# Substitutions in a minibinder against an MPN domain-containing protein

The target was an MPN domain-containing protein from Planctomycetota.

Target sequence: MLKLEIPNDIFADMLAQARAEAPIECCGILAGSGGRVEKLYKIANAESRNDHFMMEPEQQFAAVKDIRSASLDMLAIYHSHPETPARPSAEDIRLALTPGVVYLIVSLHGSNGGLAVKGFQIEDGNVTEVPVEVLQK

Starting binder: QKSLEDLAEELTEEIIEKIEEEIRREGMSEEVVRYYRKLIRFVLKVLAKAKNEDDFEDVLYFIRLYFGRNPNIDRFATEAVLRLFRRLRAAR

Folding the sequences together gives this model.
């Protein structure tokens, strides 16, 4: 199983987005190569609901276009759970339509009320956890 | 004689109808259908304004990235892009 490696500065930026947009779910795309994230694309949530997210289509297309031009791979699609654990909901599983990416969940309400970040591979409704490592330097 | 914009609109409606049919056949919710309708309509509007081959490659890359898991949806969307590409190359 692939491991997702996230540089600390990118992780901090993603976390800041999640905190700033709470209690609305934030979302975006992480791109890079060989499982190591190199670039963060923050994308507006097209829905104003706290129980799912939909990436705004224009920003999503712009991000994918930039990923292609930079010769990077889409490694992860992320969203936040401001008030629930880092586990995909039934809705998250149904909407996990992009093949070959890690679905990364940033929870602001982990089991002890702290931060929890988990990655998942979701194929045909089957969920498998993917190791996620935040790189210190 | 129809413009590329008119042809793109006609192909858009046909493609969306077939994609919605396939998404429903897969048992996906109406919420998922609405999401894909918005996404496909946006992508086809971008394609209708394409000026060069790189614009088409961007659209094809996007479609393959999001629809590659479902071969029926991937096939319909790819064929739509190719139809518009062929008409653009033939147009004066």
């Amino acid at each position: 199983m692939l491991k997702l490696e996230i540089p600390n500065d990118i992780f901090a930026d993603m976390l800041a987005q999640a905190r700033a947009e709470a209690p609305i779910e934030c979302c975006g795309i992480l791109a890079g190569s060989g499982g190591r994230v190199e670039k963060l694309y923050k994308i507006a949530n097209a829905e104003s609901r706290n129980d799912h997210f939909m990436m705004e289509p224009e920003q999503q297309f712009a991000a994918v276009k930039d990923i292609r031009s930079a010769s990077l791979d889409m490694l992860a699609i992320y969203h936040s759970h401001p008030e629930t654990p880092a586990r995909p909901s039934a809705e998250d599983i149904r909407l996990a339509l992009t093949p070959g990416v890690v679905y990364l969940i940033v929870s602001l309400h982990g089991s002890n009320g702290g931060l929890a970040v988990k990655g998942f591979q979701i194929e045909d409704g089957n969920v498998t956890e993917v190791p996620v490592e935040v790189l210190q330097k | 004689q129809k413009s590329l914009e008119d042809l793109a609109e006609e192909l858009t409606e046909e493609i969306i109808e077939k994609i919605e049919e396939e998404i429903r056949r897969e048992g996906m919710s109406e919420e998922v259908v609405r999401y894909y309708r918005k996404l496909i309509r946006f992508v086809l509007k971008v394609l209708a304004k394409a000026k060069n081959e790189d614009d088409f490659e961007d659209v094809l890359y996007f479609i393959r990235l999001y629809f590659g898991r479902n071969p029926n949806i991937d096939r319909f969307a790819t064929e739509a892009v190719l139809r518009l590409f062929r008409r653009l190359r033939a147009a004066r």

Nothing here was tested at the bench: all structures and all effects on binding were computed predictions.

## The loop after binder helix 3

The first variant was R69K. Binder Arg69 had hydrogen-bonded to the backbone of target Ala96 and rested against target Pro99. If I had to sum up the prediction in a word, it'd be neutral, so the starting design remained the incumbent. Lysine kept Pro99 and traded the hydrogen bond for a salt bridge to target Glu123, apparently an even exchange.

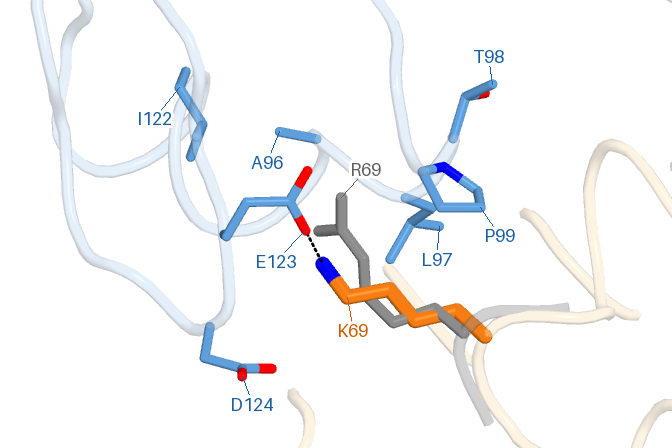
R69K beside target Ala96, Pro99 and Glu123, with the old side chain gray, the new one orange and target residues blue. Dashes in these pictures mark polar contacts in a single prediction; the text counts only contacts that most of the models share.

## Binder helix 2 and its neighbors on helix 3

Next came E31H+V32E+Y36I. Glu31 had hydrogen-bonded to target His52 and touched Met54, while Val32 and Tyr36 lay against target Leu95 and Leu97, respectively. Incorporating these was not predicted to alter affinity. His31 kept those partners, Glu32 paired with target Arg94 but sat near the like-charged Glu91, and Ile36 hardly reached the leucines. Gains and losses may have canceled.

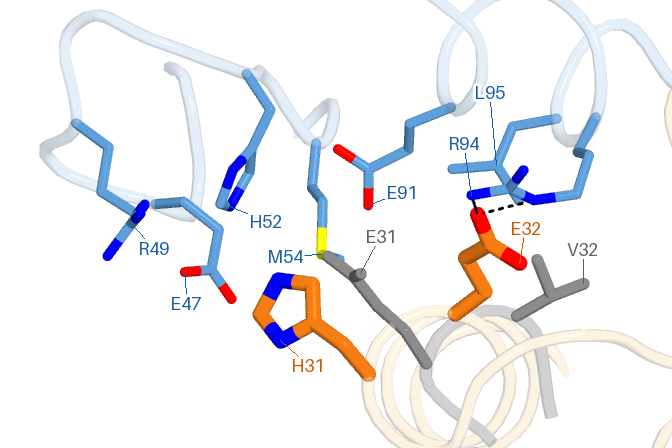
E31H and V32E near target His52, Met54, Glu91, Arg94 and Leu95.

In Y35W+K38H+E57P+L65P, the main contacts at stake were Tyr35's with target Met54 and Gln60, and Leu65's with target Val64 and Met74. Binder Lys38 and Glu57 had only grazed the target. The variant showed greatly reduced predicted binding and gave no reliable pose. I'd suspect the prolines in helix 3, since proline lacks the backbone NH that a helix needs, but neither was tested alone.

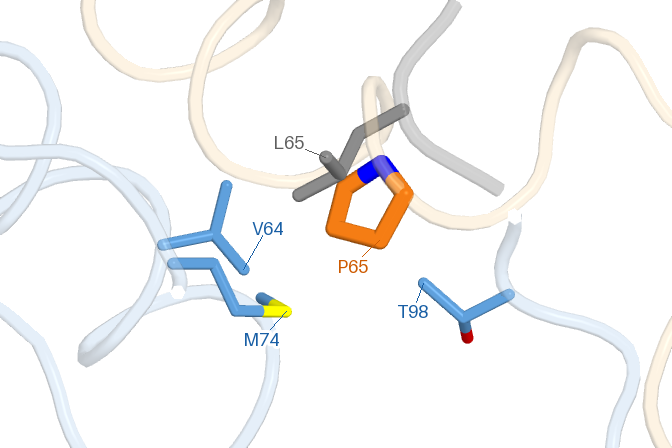
L65P, laid onto the earlier design's pose, near target Val64, Met74 and Thr98.

Y35V removed the ring that touched target Met54 and the hydroxyl that hydrogen-bonded to target Gln60. It was expected to leave the complex about as stable as before. Valine still reached Met54, which suggested that the hydrogen bond was dispensable in this background.

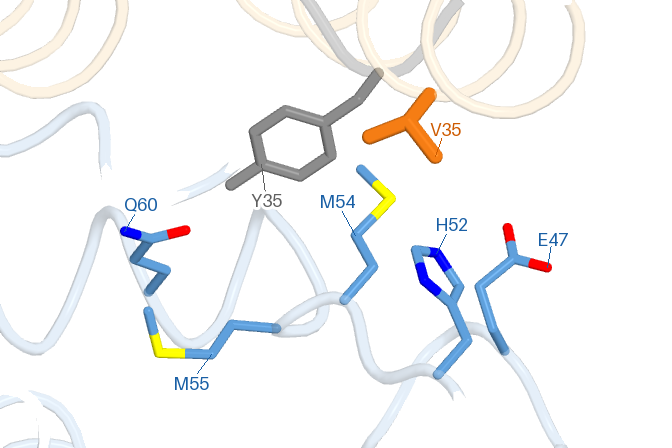
Y35V near target Met54 and Gln60.

E31W+E57D+F62T replaced Glu31 beside target His52 and Met54, the marginal Glu57, and Phe62, which lay against target Gln60, Phe61 and Val64. Relative to the incumbent, it seemed to disfavor complex formation in the model. No pose was trustworthy enough to read contacts from. Losing the Phe62 ring was a plausible cause, though the bulky Trp31 could also have contributed.

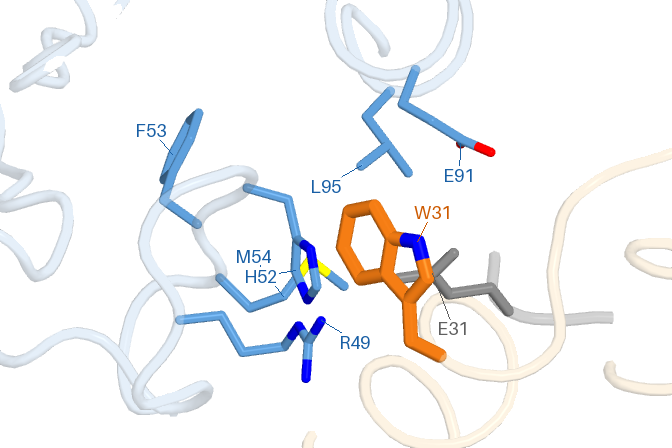
E31W near target His52, Met54 and Glu91.

E31H was then tried alone, removing an acid that hydrogen-bonded to target His52 but sat close to target Glu91. In a word, the prediction was neutral. Histidine stayed against His52 and Met54 and hydrogen-bonded to Glu91 instead. Relieving the apparent charge repulsion evidently counted for little.

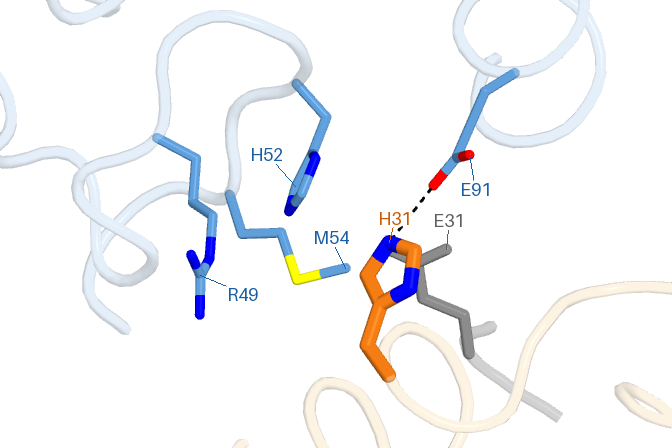
E31H among target His52, Met54 and Glu91.

## Facing the target's Pro57–Arg68 helix

F42E+L65I+Y66H+R69K spanned both helices and the loop. Phe42 had covered target Pro57, Glu58 and Phe61, and Leu65 had touched target Val64 and Met74. Tyr66 had lain against target Gln60, Val64 and Thr98, and Arg69 against target Ala96 and Pro99. Incorporating the set was predicted to boost affinity, and it became the incumbent.

His66 now hydrogen-bonded to Gln60 and Thr98, Ile65 kept Met74, and Lys69 kept Pro99. Glu42 held on to Pro57, although near the like-charged Glu58. A polar residue at 66 may have suited its polar neighbors, but the credit belonged to the group.

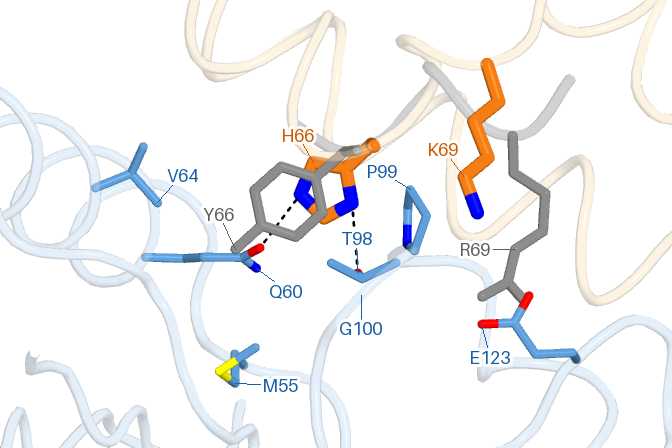
Y66H and R69K near target Gln60, Thr98 and Pro99.

Y35F+K38E+L39F+E42S rewrote one face of helix 2. Tyr35 had touched target Met54, Leu39 and Glu42 had touched target Pro57, and Lys38 had no lasting partner. The variant showed much weaker modeled binding, without a dependable pose. Phe39 might have crowded Pro57, or Glu38 might have been repelled by nearby target acids, but the effects could not be separated.

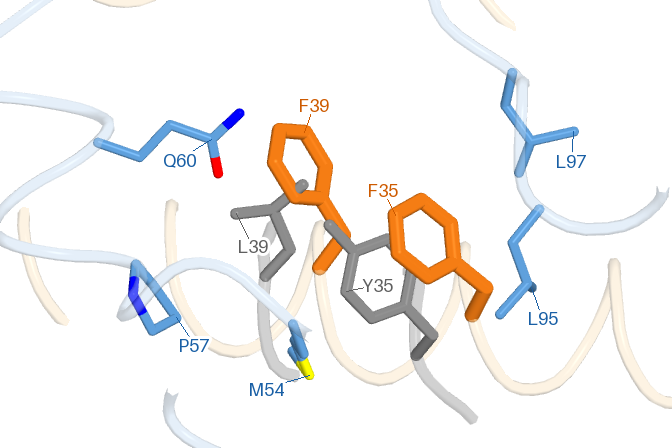
Y35F and L39F near target Met54, Pro57 and Gln60.

In V46A+H66N+R92Q, binder Val46 had touched target Phe61, His66 had hydrogen-bonded to target Gln60 and Thr98, and Arg92 had made no consistent contact. This combination was expected to strengthen the complex and was carried forward. Alanine still met Phe61, Asn66 kept the bond to Gln60, and Gln92 stayed unengaged. Binder Tyr35 also reached target Ala46 and Met55, so perhaps the smaller side chains let the binder settle differently.

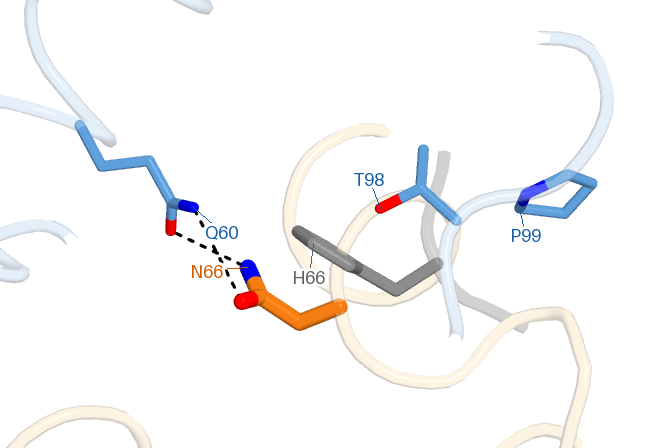
H66N near target Gln60 and Thr98.

Y61F took the hydroxyl off binder Tyr61, which leaned on target Val64 and Arg68. Relative to the incumbent, it seemed to leave predicted complex formation unaffected, and tyrosine stayed. Phenylalanine touched the same residues, suggesting that the ring did the work.

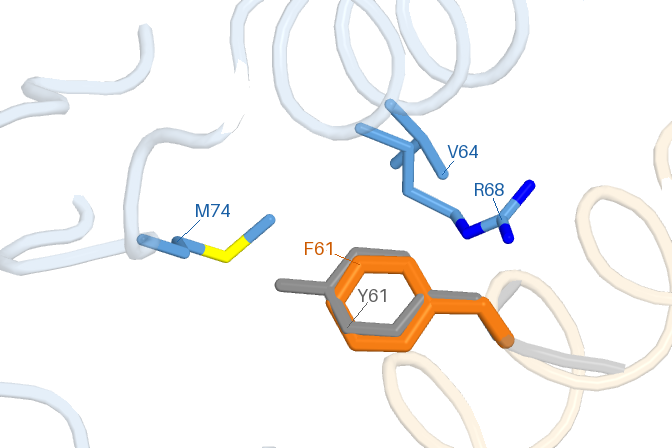
Y61F against target Val64 and Arg68.

D54N removed the charge from binder Asp54, which had a salt bridge and a backbone hydrogen bond with target Arg68. My one-word summary of the prediction would be better, and Asn54 joined the incumbent. It still hydrogen-bonded to Arg68, while binder Tyr35 regained target Gln60 and Tyr36 regained target Leu97. With binder Glu57 and Asp58 already close to that arginine, another acid may have been surplus.

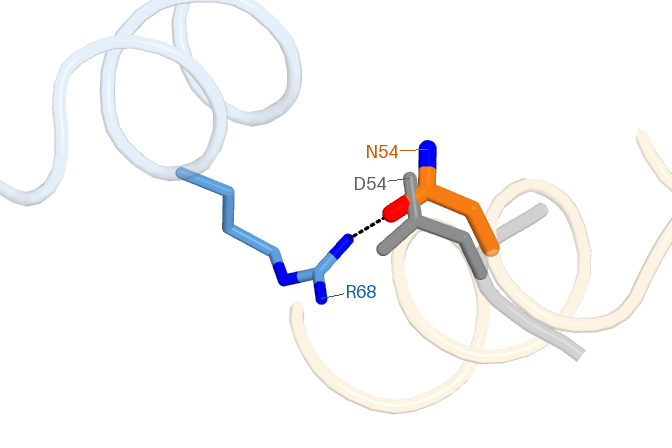
D54N beside target Arg68.

I65L restored the original leucine where Ile65 touched target Met74 and Thr98 and made a backbone hydrogen bond to the latter. Incorporating it was predicted to reduce affinity. Leucine kept all of those contacts, so they did not explain the drop. Isoleucine's branched shape may simply have fitted better.

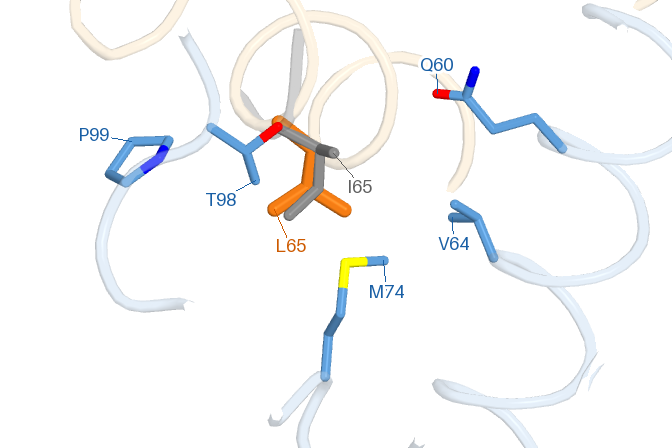
I65L near target Val64, Met74 and Thr98.

E42P put a proline into helix 2, where Glu42 by then lay against target Pro57, Glu58 and Phe61. The variant showed reduced binding in the model. Proline lost Phe61, binder Leu39 came off target Pro57, and binder Tyr35 lost its hydrogen bonds to target Met55 and Gln60. That spread of losses suggested a distorted helix.

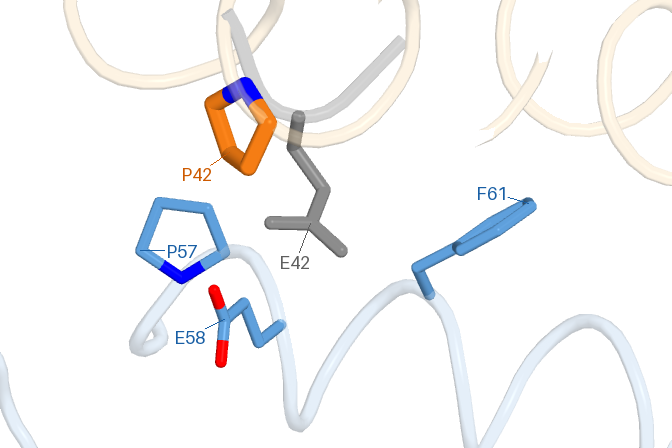
E42P facing target Pro57, Glu58 and Phe61.

In E31D+E57Q+V59L, Glu31 had touched target Met54 near the acidic Glu47 and Glu91, Glu57 had paired with target Arg68, and Val59 had touched target Phe61. The trio was expected to weaken the complex. Asp31 and Gln57 scarcely reached their former partners, while Leu59 kept Phe61. The lost salt bridge was one possible cause, though it was not isolated.

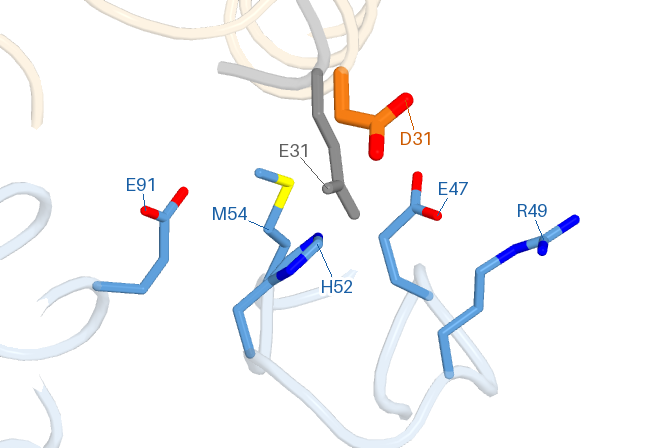
E31D near target Glu47, Met54 and Glu91.

## Along the target's Ala96–Pro99 loop

K69P replaced a lysine that hydrogen-bonded to the backbones of target Ala96 and Ile122 and stretched across target Leu97, Thr98 and Pro99. Compared with the incumbent, it was predicted to disfavor complex formation. Proline touched only Leu97. It probably failed for lack of the reach and hydrogen-bond donors that lysine and arginine both offered.

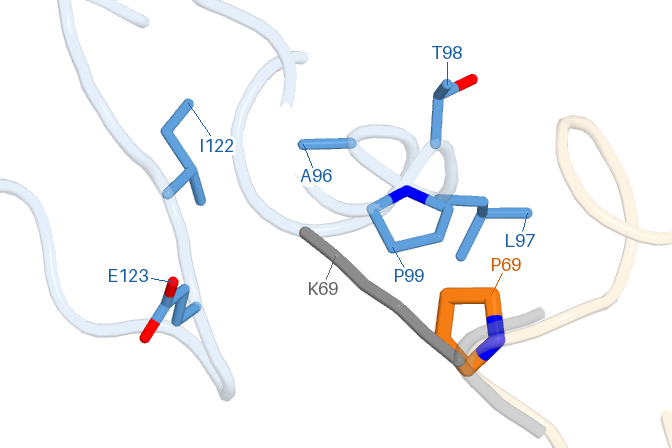
K69P near target Ala96, Leu97, Pro99 and Ile122.

G68S added a small side chain to the binder loop, where Gly68 only brushed target Leu97 and Pro99. In a word, the computed result was better, and this variant became the incumbent. Serine hardly touched those residues either, so direct contact offered no explanation. It may have stiffened the loop. Farther off, binder Glu31 moved away from target Glu91 and onto Leu95.

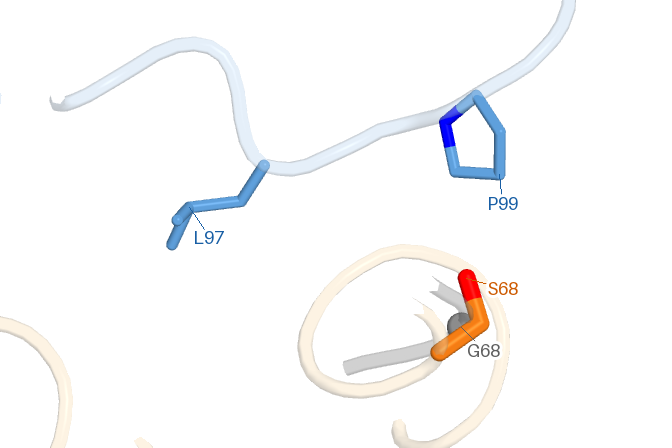
G68S near target Leu97 and Pro99.

E57Y+Y61V+K69F changed Glu57, paired with target Arg68, and Tyr61, resting on target Val64 and Arg68. It also changed Lys69, which bonded to the target's Ala96 and Ile122 backbones and its Glu123 side chain. Incorporating these was predicted to lower affinity. Tyr57 found no stable partner, Val61 kept only Val64, and Phe69 kept only target Leu97. The losses around Arg68 and along the loop could both have mattered.

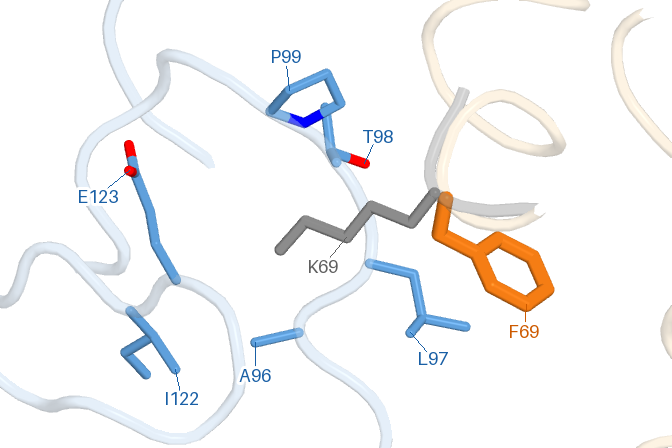
K69F near target Ala96, Leu97, Ile122 and Glu123.

## Around target Arg94 and Phe61

E31D, now alone, shortened an acid that paired with target Arg94 and touched target Leu95. The variant showed essentially unchanged predicted binding, so Glu31 stayed. Aspartate kept the salt bridge and gave up Leu95. This cast more suspicion on E57Q or V59L in the earlier trio, although the background had since changed.

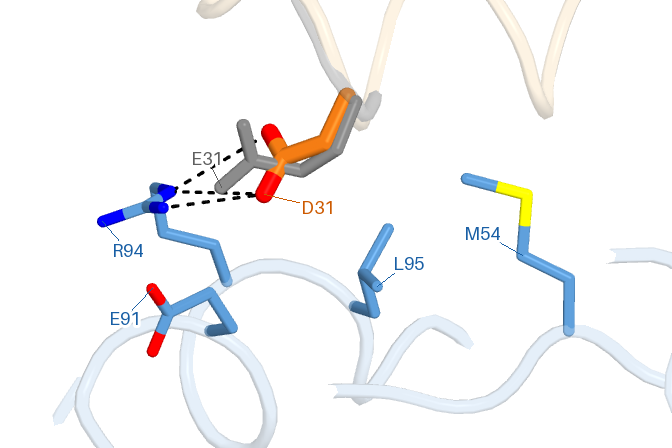
E31D near target Arg94 and Leu95.

E31L+R34W+V59W+F62N altered both helices. Glu31 and Arg34 had formed salt bridges with target Arg94 and Glu47, respectively. Val59 had touched target Phe61, and Phe62 had touched target Gln60 and Phe61. This set was expected to weaken the complex greatly. Leu31 lay against target Glu91 and Leu95, and Trp34 against target Glu47 and Met54, but neither could form a salt bridge. Trp59 and Asn62 still met Phe61. Lost charge pairs, crowding at 59 and the missing ring at 62 were all plausible contributors.

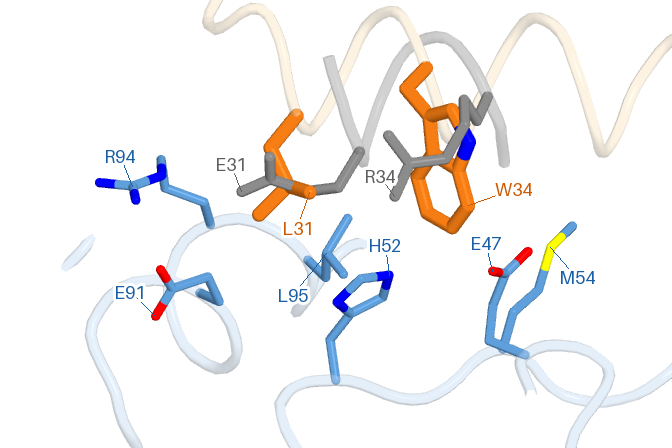
E31L and R34W near target Glu47, Met54, Glu91, Arg94 and Leu95.

## What this target wants from a binder

The best design was the incumbent established by G68S. It carried F42E+V46A+D54N+L65I+Y66N+G68S+R69K+R92Q and was predicted to bind far better than the starting design, with a confidently modeled interface.

Final binder: QKSLEDLAEELTEEIIEKIEEEIRREGMSEEVVRYYRKLIREVLKALAKAKNENDFEDVLYFIRINFSKNPNIDRFATEAVLRLFRRLRAAQ

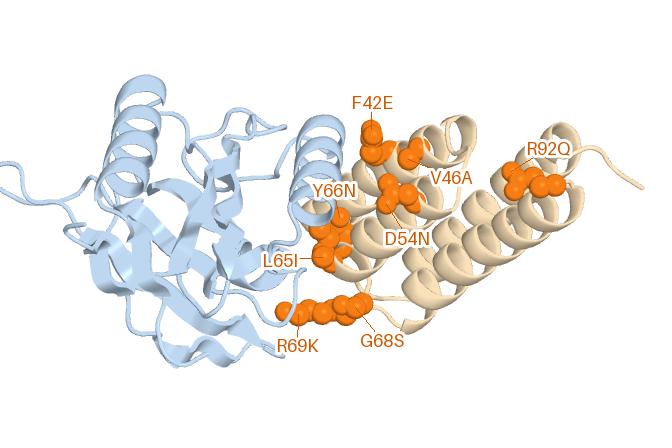
The final complex, with the target pale blue, the binder pale orange and side chains that differ from the start shown as orange spheres.

The predictions favored a mostly nonpolar surface over target Pro57, Phe61, Val64 and Met74, supplied by binder Leu39, Ala46, Val59, an aromatic ring at 61, Phe62 and Ile65. Isoleucine beat leucine at 65 in a direct comparison. Both variants that replaced Phe62 fared poorly, though always with other substitutions present.

Around that surface, they favored polar partners. Target Arg68 was met by the binder's acidic Glu57 and Asp58 and a neutral Asn54. Target Gln60 took hydrogen bonds from binder Asn66 and Tyr35, although valine had been tolerated at 35 early on. In the binder loop, the preference was for serine over glycine at 68 and a long, basic side chain at 69, able to reach the target's Ala96 backbone and Glu123.

Binder position 31 was forgiving, accepting histidine or aspartate when each was tried alone. The predictions argued against proline at 42 or 69, against proline in helix 3 (tested only in combination), and against trading several salt bridges for bulky hydrophobic side chains at once.